# Minibinder variants against a bacterial UPF0175 family protein

Target, a bacterial UPF0175 family protein: MNIDIQLQLPESIFSTLHKGKDEIATLLKLCTAVKLYELQQLSQERAAELADMTRTEFLLALRDFKISPYQYSFDDAKQEVKAIIGR

Starting minibinder: SDEEKKALIAKILWRRFYPQKEDIFAAIEEDGDLSPEEKEELIAYYAELALEELEEFVERILAELQ

In silico complex, binder last:
């Protein structure tokens, strides 16, 4: 179930990137999905869904963006270590 | 010693990385579109990345416990 949105973008962006409307729409969804995944706001499955990709295609995209597919909380990991080594 | 603490921290943190690594590798292996060579390359890339990130986490946690 998809919801349509309308966006207005500067004409210069299309000429600068050498891309048409459909290509820009695809790029917006991909970059948004990758960044929200990096920020740990989307699961890998939801980010792939936003980008209109399979999970493996999204993992390839993450590699291209040099974004780690591994998600963890540094604070949670640190607290686990402290609990185990007595700190 | 710092070496003994590093080893213990790495062992604890591996528990968090290993399930994610295995889940991702299974998804790549089951993919219907990638060639075996492409799968191997992506798995190798993310396997190496997991080790690099684990080491970085170990160093950061050790530094914060000092």
């Amino acid at each position: 179930m998809n919801i349509d949105i309308q966006l207005q973008l500067p004409e210069s962006i299309f000429s600068t990137l050498h891309k048409g409307k459909d290509e820009i729409a695809t790029l917006l969804k991909l970059c948004t999905a990758v960044k929200l995944y990096e920020l740990q706001q989307l699961s890998q499955e939801r980010a792939a869904e936003l980008a209109d990709m399979t999970r493996t295609e999204f993992l390839l995209a993450l590699r291209d963006f040099k974004i780690s597919p591994y998600q963890y909380s540094f604070d949670d990991a640190k607290q686990e270590v402290k609990a185990i080594i007595g700190r | 010693s710092d070496e003994e603490k590093k080893a213990l921290i790495a062992k604890i943190l591996w528990r968090r990385f290993y399930p994610q690594k295995e889940d991702i590798f299974a998804a790549i292996e089951e993919d219907g579109d990638l060639s075996p060579e492409e799968k191997e390359e992506l798995i190798a890339y993310y396997a190496e990345l997991a080790l690099e990130e684990l080491e970085e986490f170990v160093e950061r946690i050790l530094a914060e416990l000092q």

All structures and effects on binding described here were computed, so they are plausible estimates and not measurements.

## Around target R63 and the S68–Y72 loop

The first variant made L42F and L49I in the starting design, where L42 had packed against target L60 and R63, and L49 against target S68. Applied to this initial lead, the pair was predicted to disfavor binding and was dropped. F42 also reached target L59, I49 shifted to target Y70, and binder I28 lost its contact with L59. The larger ring may have crowded its neighbors.

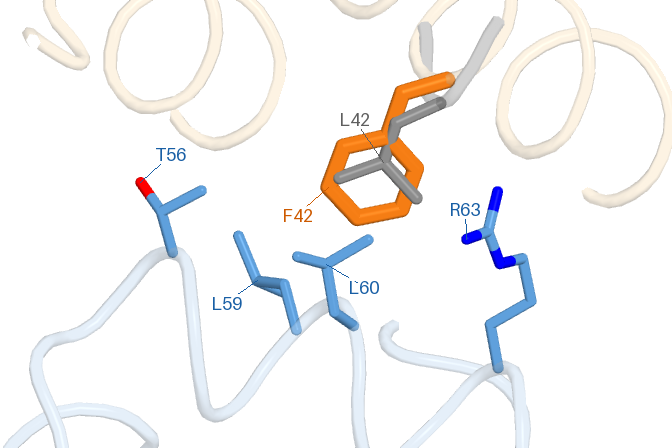
L42F with target T56, L59, L60 and R63, showing the old side chain in gray, the new one in orange and target residues in blue. In every panel, a dashed line is a polar contact in that particular model; the text counts only contacts that most of the models share.

D23K and E53D replaced acids that had formed, respectively, a salt bridge to target R55 and hydrogen bonds to target S68 and Y72. The predicted effect on affinity was strongly detrimental, and neither was kept. K23 found no stable partner, while D53 still bonded to S68 but only rested against Y72. Charge reversal beside R55 and aspartate's shorter reach could both have contributed.

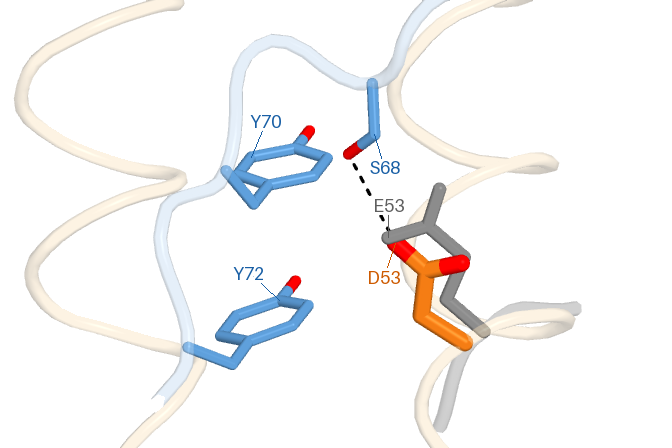
E53D with target S68, Y70 and Y72.

Next came R16E and Y46Q. R16 had touched target D76 and A77 and paired with target E80, while Y46 had packed against target L59, R63 and P69 and hydrogen-bonded to the target backbone. With these edits, the binder was expected to bind far less tightly, so the current lead stood. E16 touched only target Y72, and Q46 merely grazed the surface. Losing the salt bridge and the anchored ring probably both mattered.

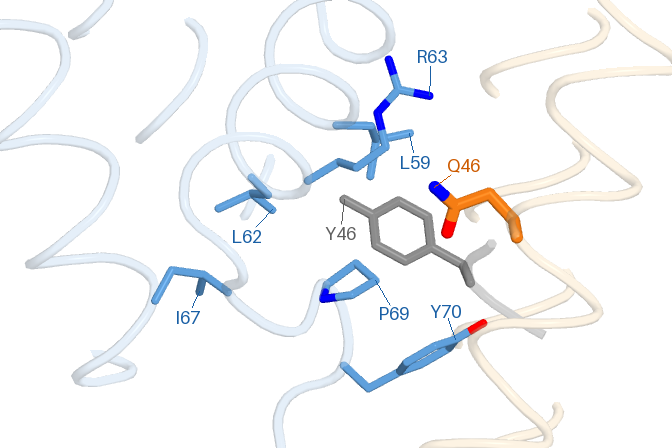
Y46Q among target L59, L62, R63, I67, P69 and Y70.

I9Q and E53Y changed a contact with target V81 and the hydrogen bonds to target S68 and Y72. The modelled hold on the target became much looser, and the variant was discarded. Q9 still touched V81, whereas Y53 gave up its hydrogen bonds and leaned on target Y70. A bulky ring seemed a poor substitute for glutamate's polar contacts, though its effect was not isolated.

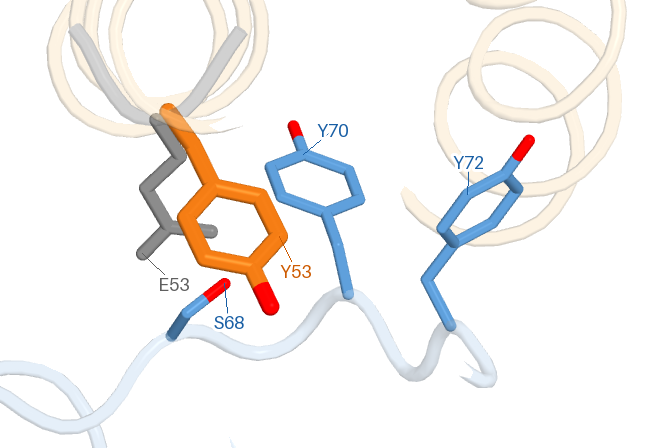
E53Y beside target S68, Y70 and Y72.

## The target's F74–I85 helix and the loop before it

L13P and E64D altered residues that had touched target A77 and target F74 and K78, respectively. The binder was now predicted to bind much less readily, and both edits were dropped. D64 preserved the packing and the salt bridge to K78, but P13 moved to target E80 and nearby contacts rearranged. Proline, lacking a backbone amide hydrogen, likely distorted the binder's first helix.

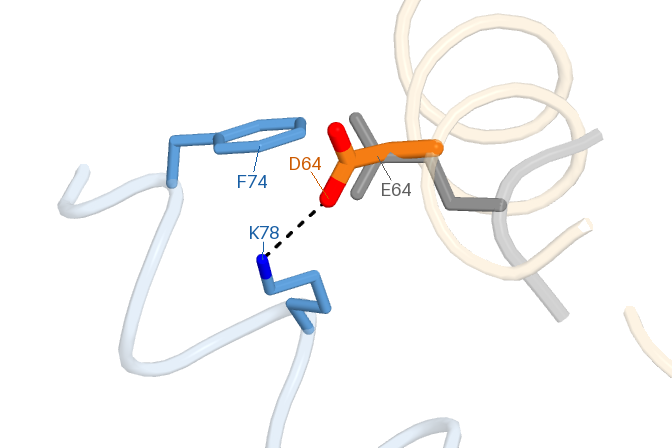
E64D with target F74 and K78.

L13Y was paired with F57L. Both old residues had touched target A77, and F57 also met target Y72 and F74. The pair seemed to leave predicted affinity about intact and was not adopted. Y13 had no lasting target contact, while L57 retained Y72 and F74, suggesting that these positions could do without A77.

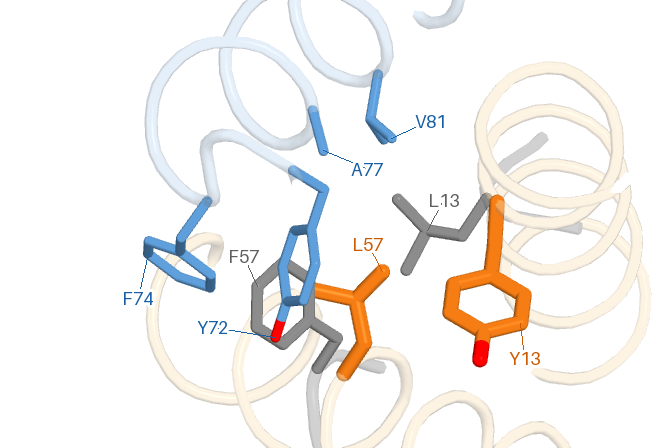
F57L and L13Y with target Y72, F74, A77 and V81.

R16K and D31N changed the residue bridging to target E80 and one hydrogen-bonded to target T56. Applied to the current lead, they were roughly binding-neutral in the prediction and were left out. K16 kept the salt bridge but lost the hydrogen bond to the backbone of target D76, and N31 simply packed against T56. Retaining the positive charge may have been sufficient at binder position 16.

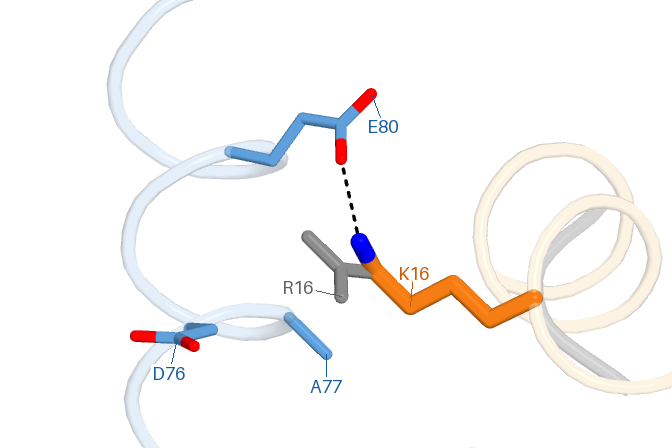
R16K near target D76, A77 and E80.

F17L and A50M both sat at target Y70, with F17 also touching target Y72. Little effect on affinity was expected, and the current lead stayed. L17 and M50 kept the same partners, so this aromatic patch appeared to accept different hydrophobic shapes.

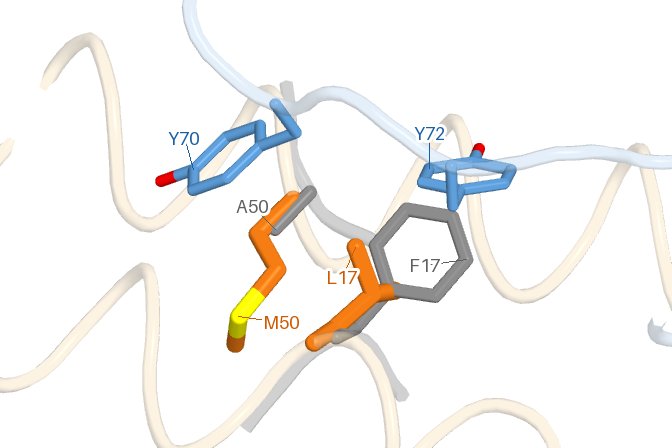
F17L and A50M against target Y70 and Y72.

## The target's R55–R63 helix, with edits elsewhere

L13F and L42Y replaced the leucines at target A77 and at target L60 and R63. With both, the binder was expected to bind far less tightly, and neither was retained. F13 lacked a steady partner, but so had the tolerated Y13. Y42 kept its contacts, yet binder I28 left target L59, and binder Y46 lost its packing and hydrogen bond to R63. Disruption around position 42 therefore seemed the likelier cause.

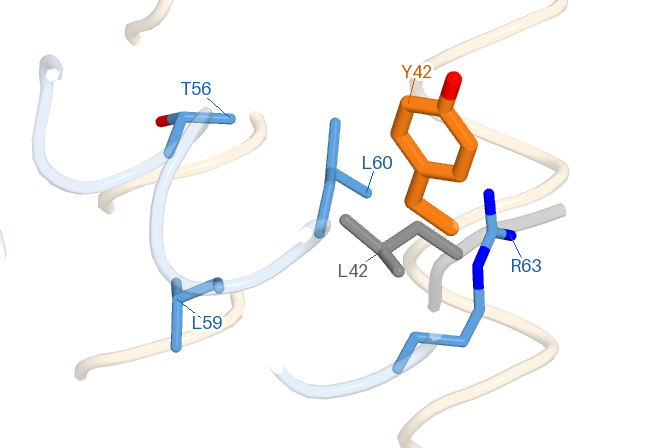
L42Y with target T56, L59, L60 and R63.

F17L, at target Y70 and Y72, returned alongside L42W, at target L60 and R63. The computed hold was looser, so the variant was set aside. Both new residues kept their partners, but binder I28 again lost target L59, and binder D31 lost its hydrogen bond to target T56. Every aromatic at position 42 had now coincided with that I28 loss, consistent with a space too small for a ring.

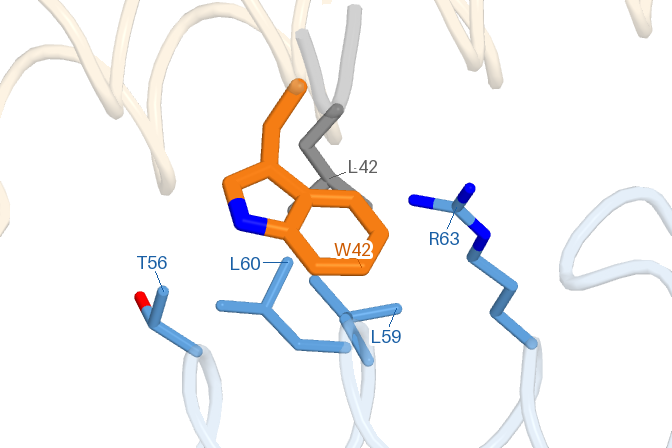
L42W beside target T56, L59, L60 and R63.

Y45E and E64F replaced a ring resting on target R63 and an acid that touched target F74 and paired with target K78. The binder was predicted to engage its target less readily, and the edits were dropped. E45 gained a salt bridge to R63, while binder Y46 lost its hydrogen bond to that residue's backbone. F64 touched target K78 and K82 without a salt bridge. The new charge pair apparently did not offset the losses.

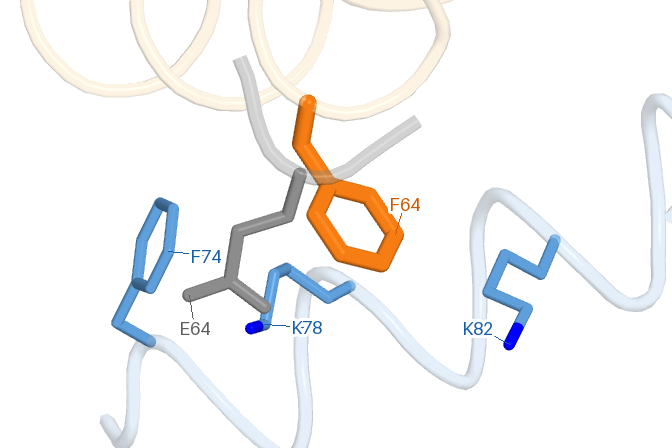
E64F with target F74, K78 and K82.

## Target R55 and the stretch from S68 to I85

D23T and F57W changed the partner of target R55 and the ring lying on target Y72, F74 and A77. Together they seemed to diminish modelled affinity and were not kept. W57 added target S73 to those contacts, but T23 only brushed R55, and binder F17 lost target Y70. The missing salt bridge or tryptophan's bulk could have been responsible.

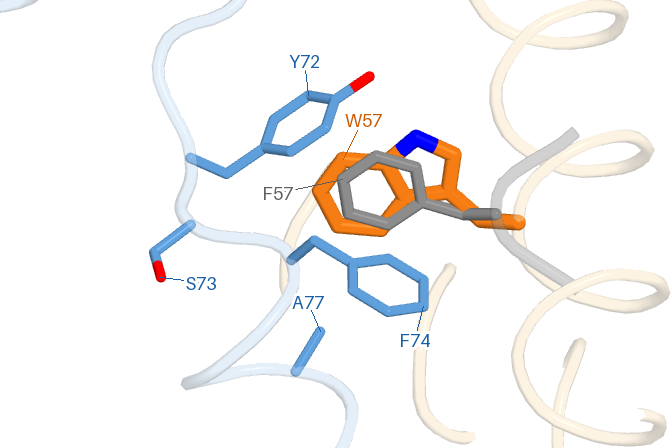
F57W against target Y72, S73, F74 and A77.

I9E and A27V altered residues packed against target V81 and R55, respectively. Applied to the current lead, they were computed to be about neutral for binding, and the variant was not adopted. E9 had no stable target contact, while V27 stayed on R55. Either the V81 contact was dispensable or the edits offset each other.

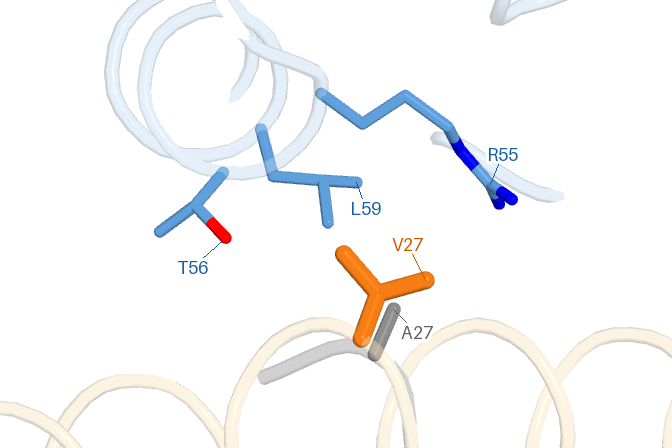
A27V with target R55, T56 and L59.

L8I and E64R followed. L8 had touched target I85, and E64 target F74 and K78. No appreciable effect on affinity was expected, leaving the current lead unchanged. I8 kept I85, while R64 kept only F74. Tolerance of this charge reversal suggested that the salt bridge to K78 contributed little.

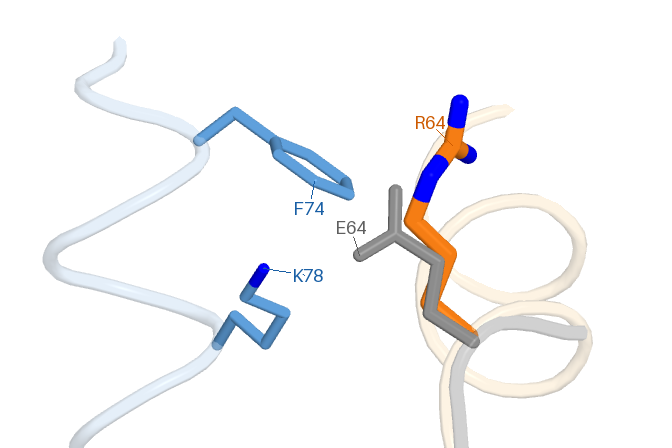
E64R near target F74 and K78.

D23E lengthened the acid paired with target R55, and E53Y again replaced the hydrogen-bonding partner of target S68 and Y72. With these edits, the binder was expected to bind less tightly, and both were discarded. E23 kept the salt bridge and added packing, whereas Y53 only rested on S68. Since both variants containing E53Y fared worse, the tyrosine was the likelier liability.

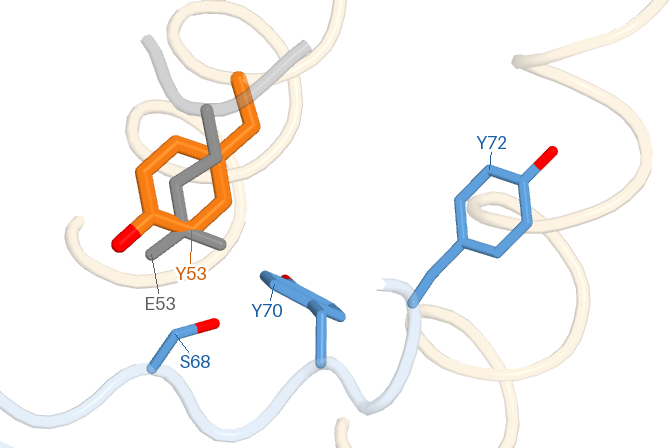
E53Y shown with target S68, Y70 and Y72.

K21M was combined with A27V. K21 had scarcely reached target Y70, and A27 had rested on target R55. The predicted hold became tighter, and this variant became the current lead. M21 packed against Y70, while V27 remained on R55. Methionine's flexible, nonpolar chain plausibly suited the ring better than lysine did. The earlier neutral result with A27V pointed toward M21, but I9E could have masked a benefit there.

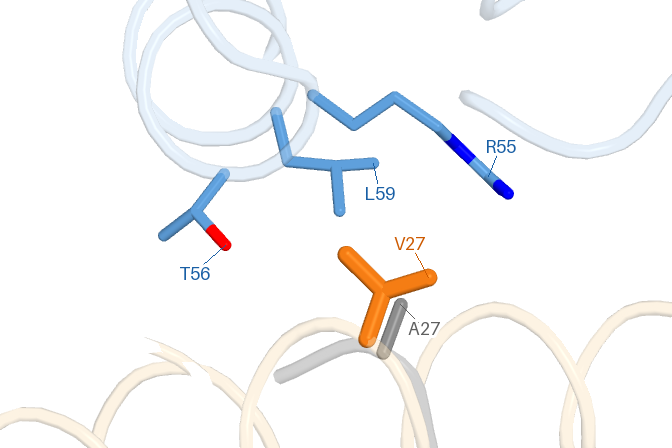
A27V beside target R55, T56 and L59.

L13V and F57Y were made on that lead, in which L13 touched target A77 and V81, and F57 touched target Y72, F74 and A77. The binder was now predicted to bind more readily, and both edits were kept. V13 packed against Y72. Y57 retained the ring's contacts, added target S73 and hydrogen-bonded to the backbone of Y72 and F74. Its hydroxyl probably anchored the ring, and the smaller valine may have made room, though their contributions were not separated.

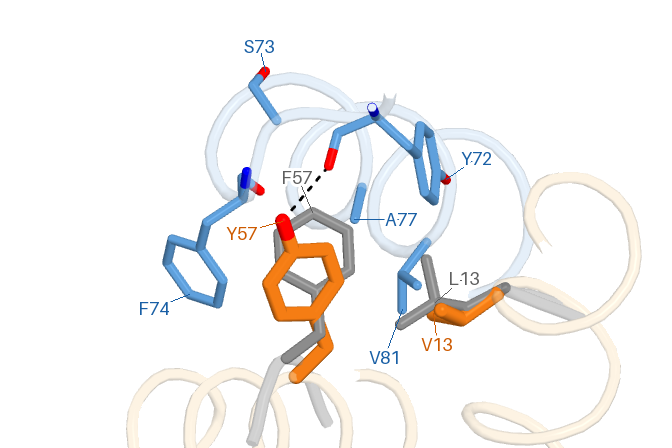
F57Y and L13V with target Y72, S73, F74, A77 and V81.

## The whole interface

The best design carried L13V, K21M, A27V and F57Y. Its interface was modelled with confidence, and its predicted binding was far better than that of the starting design.

Final sequence: SDEEKKALIAKIVWRRFYPQMEDIFAVIEEDGDLSPEEKEELIAYYAELALEELEEYVERILAELQ

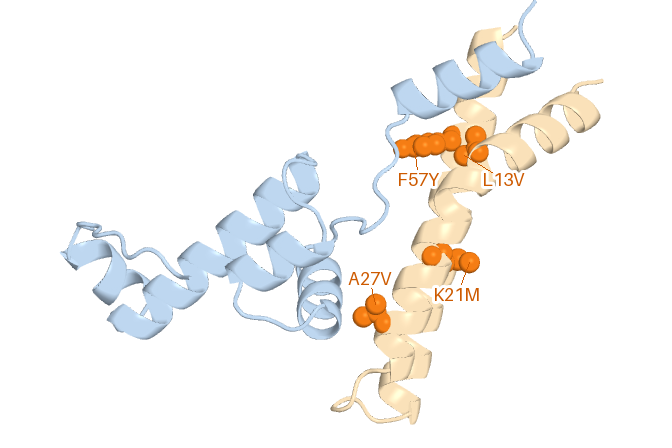
The final complex, with the target in pale blue, the binder in pale orange and side chains that differ from the start as orange spheres.

The predictions favored a binder that covered target Y70 and Y72 with nonpolar side chains, here V13, F17, M21 and I24. They also favored tyrosines at binder positions 46 and 57, each combining ring packing with hydrogen bonds to the target backbone. Binder I12 and I61, never edited, supplied further packing around target V81. The preferred polar residues were a positive side chain at 16 for target E80, an acid at 23 for target R55, and glutamate at 53 for target S68. Binder positions 8, 31 and 50 appeared more forgiving, as did the charge at 64.

Because edits came in pairs, these single-position preferences remained inferences. Within that limit, the predictions favored keeping leucine at binder position 42 and avoiding aromatics there, proline at 13, charge reversal at 16 or 23, loss of the ring at 46, and a shorter acid or bulky ring at 53.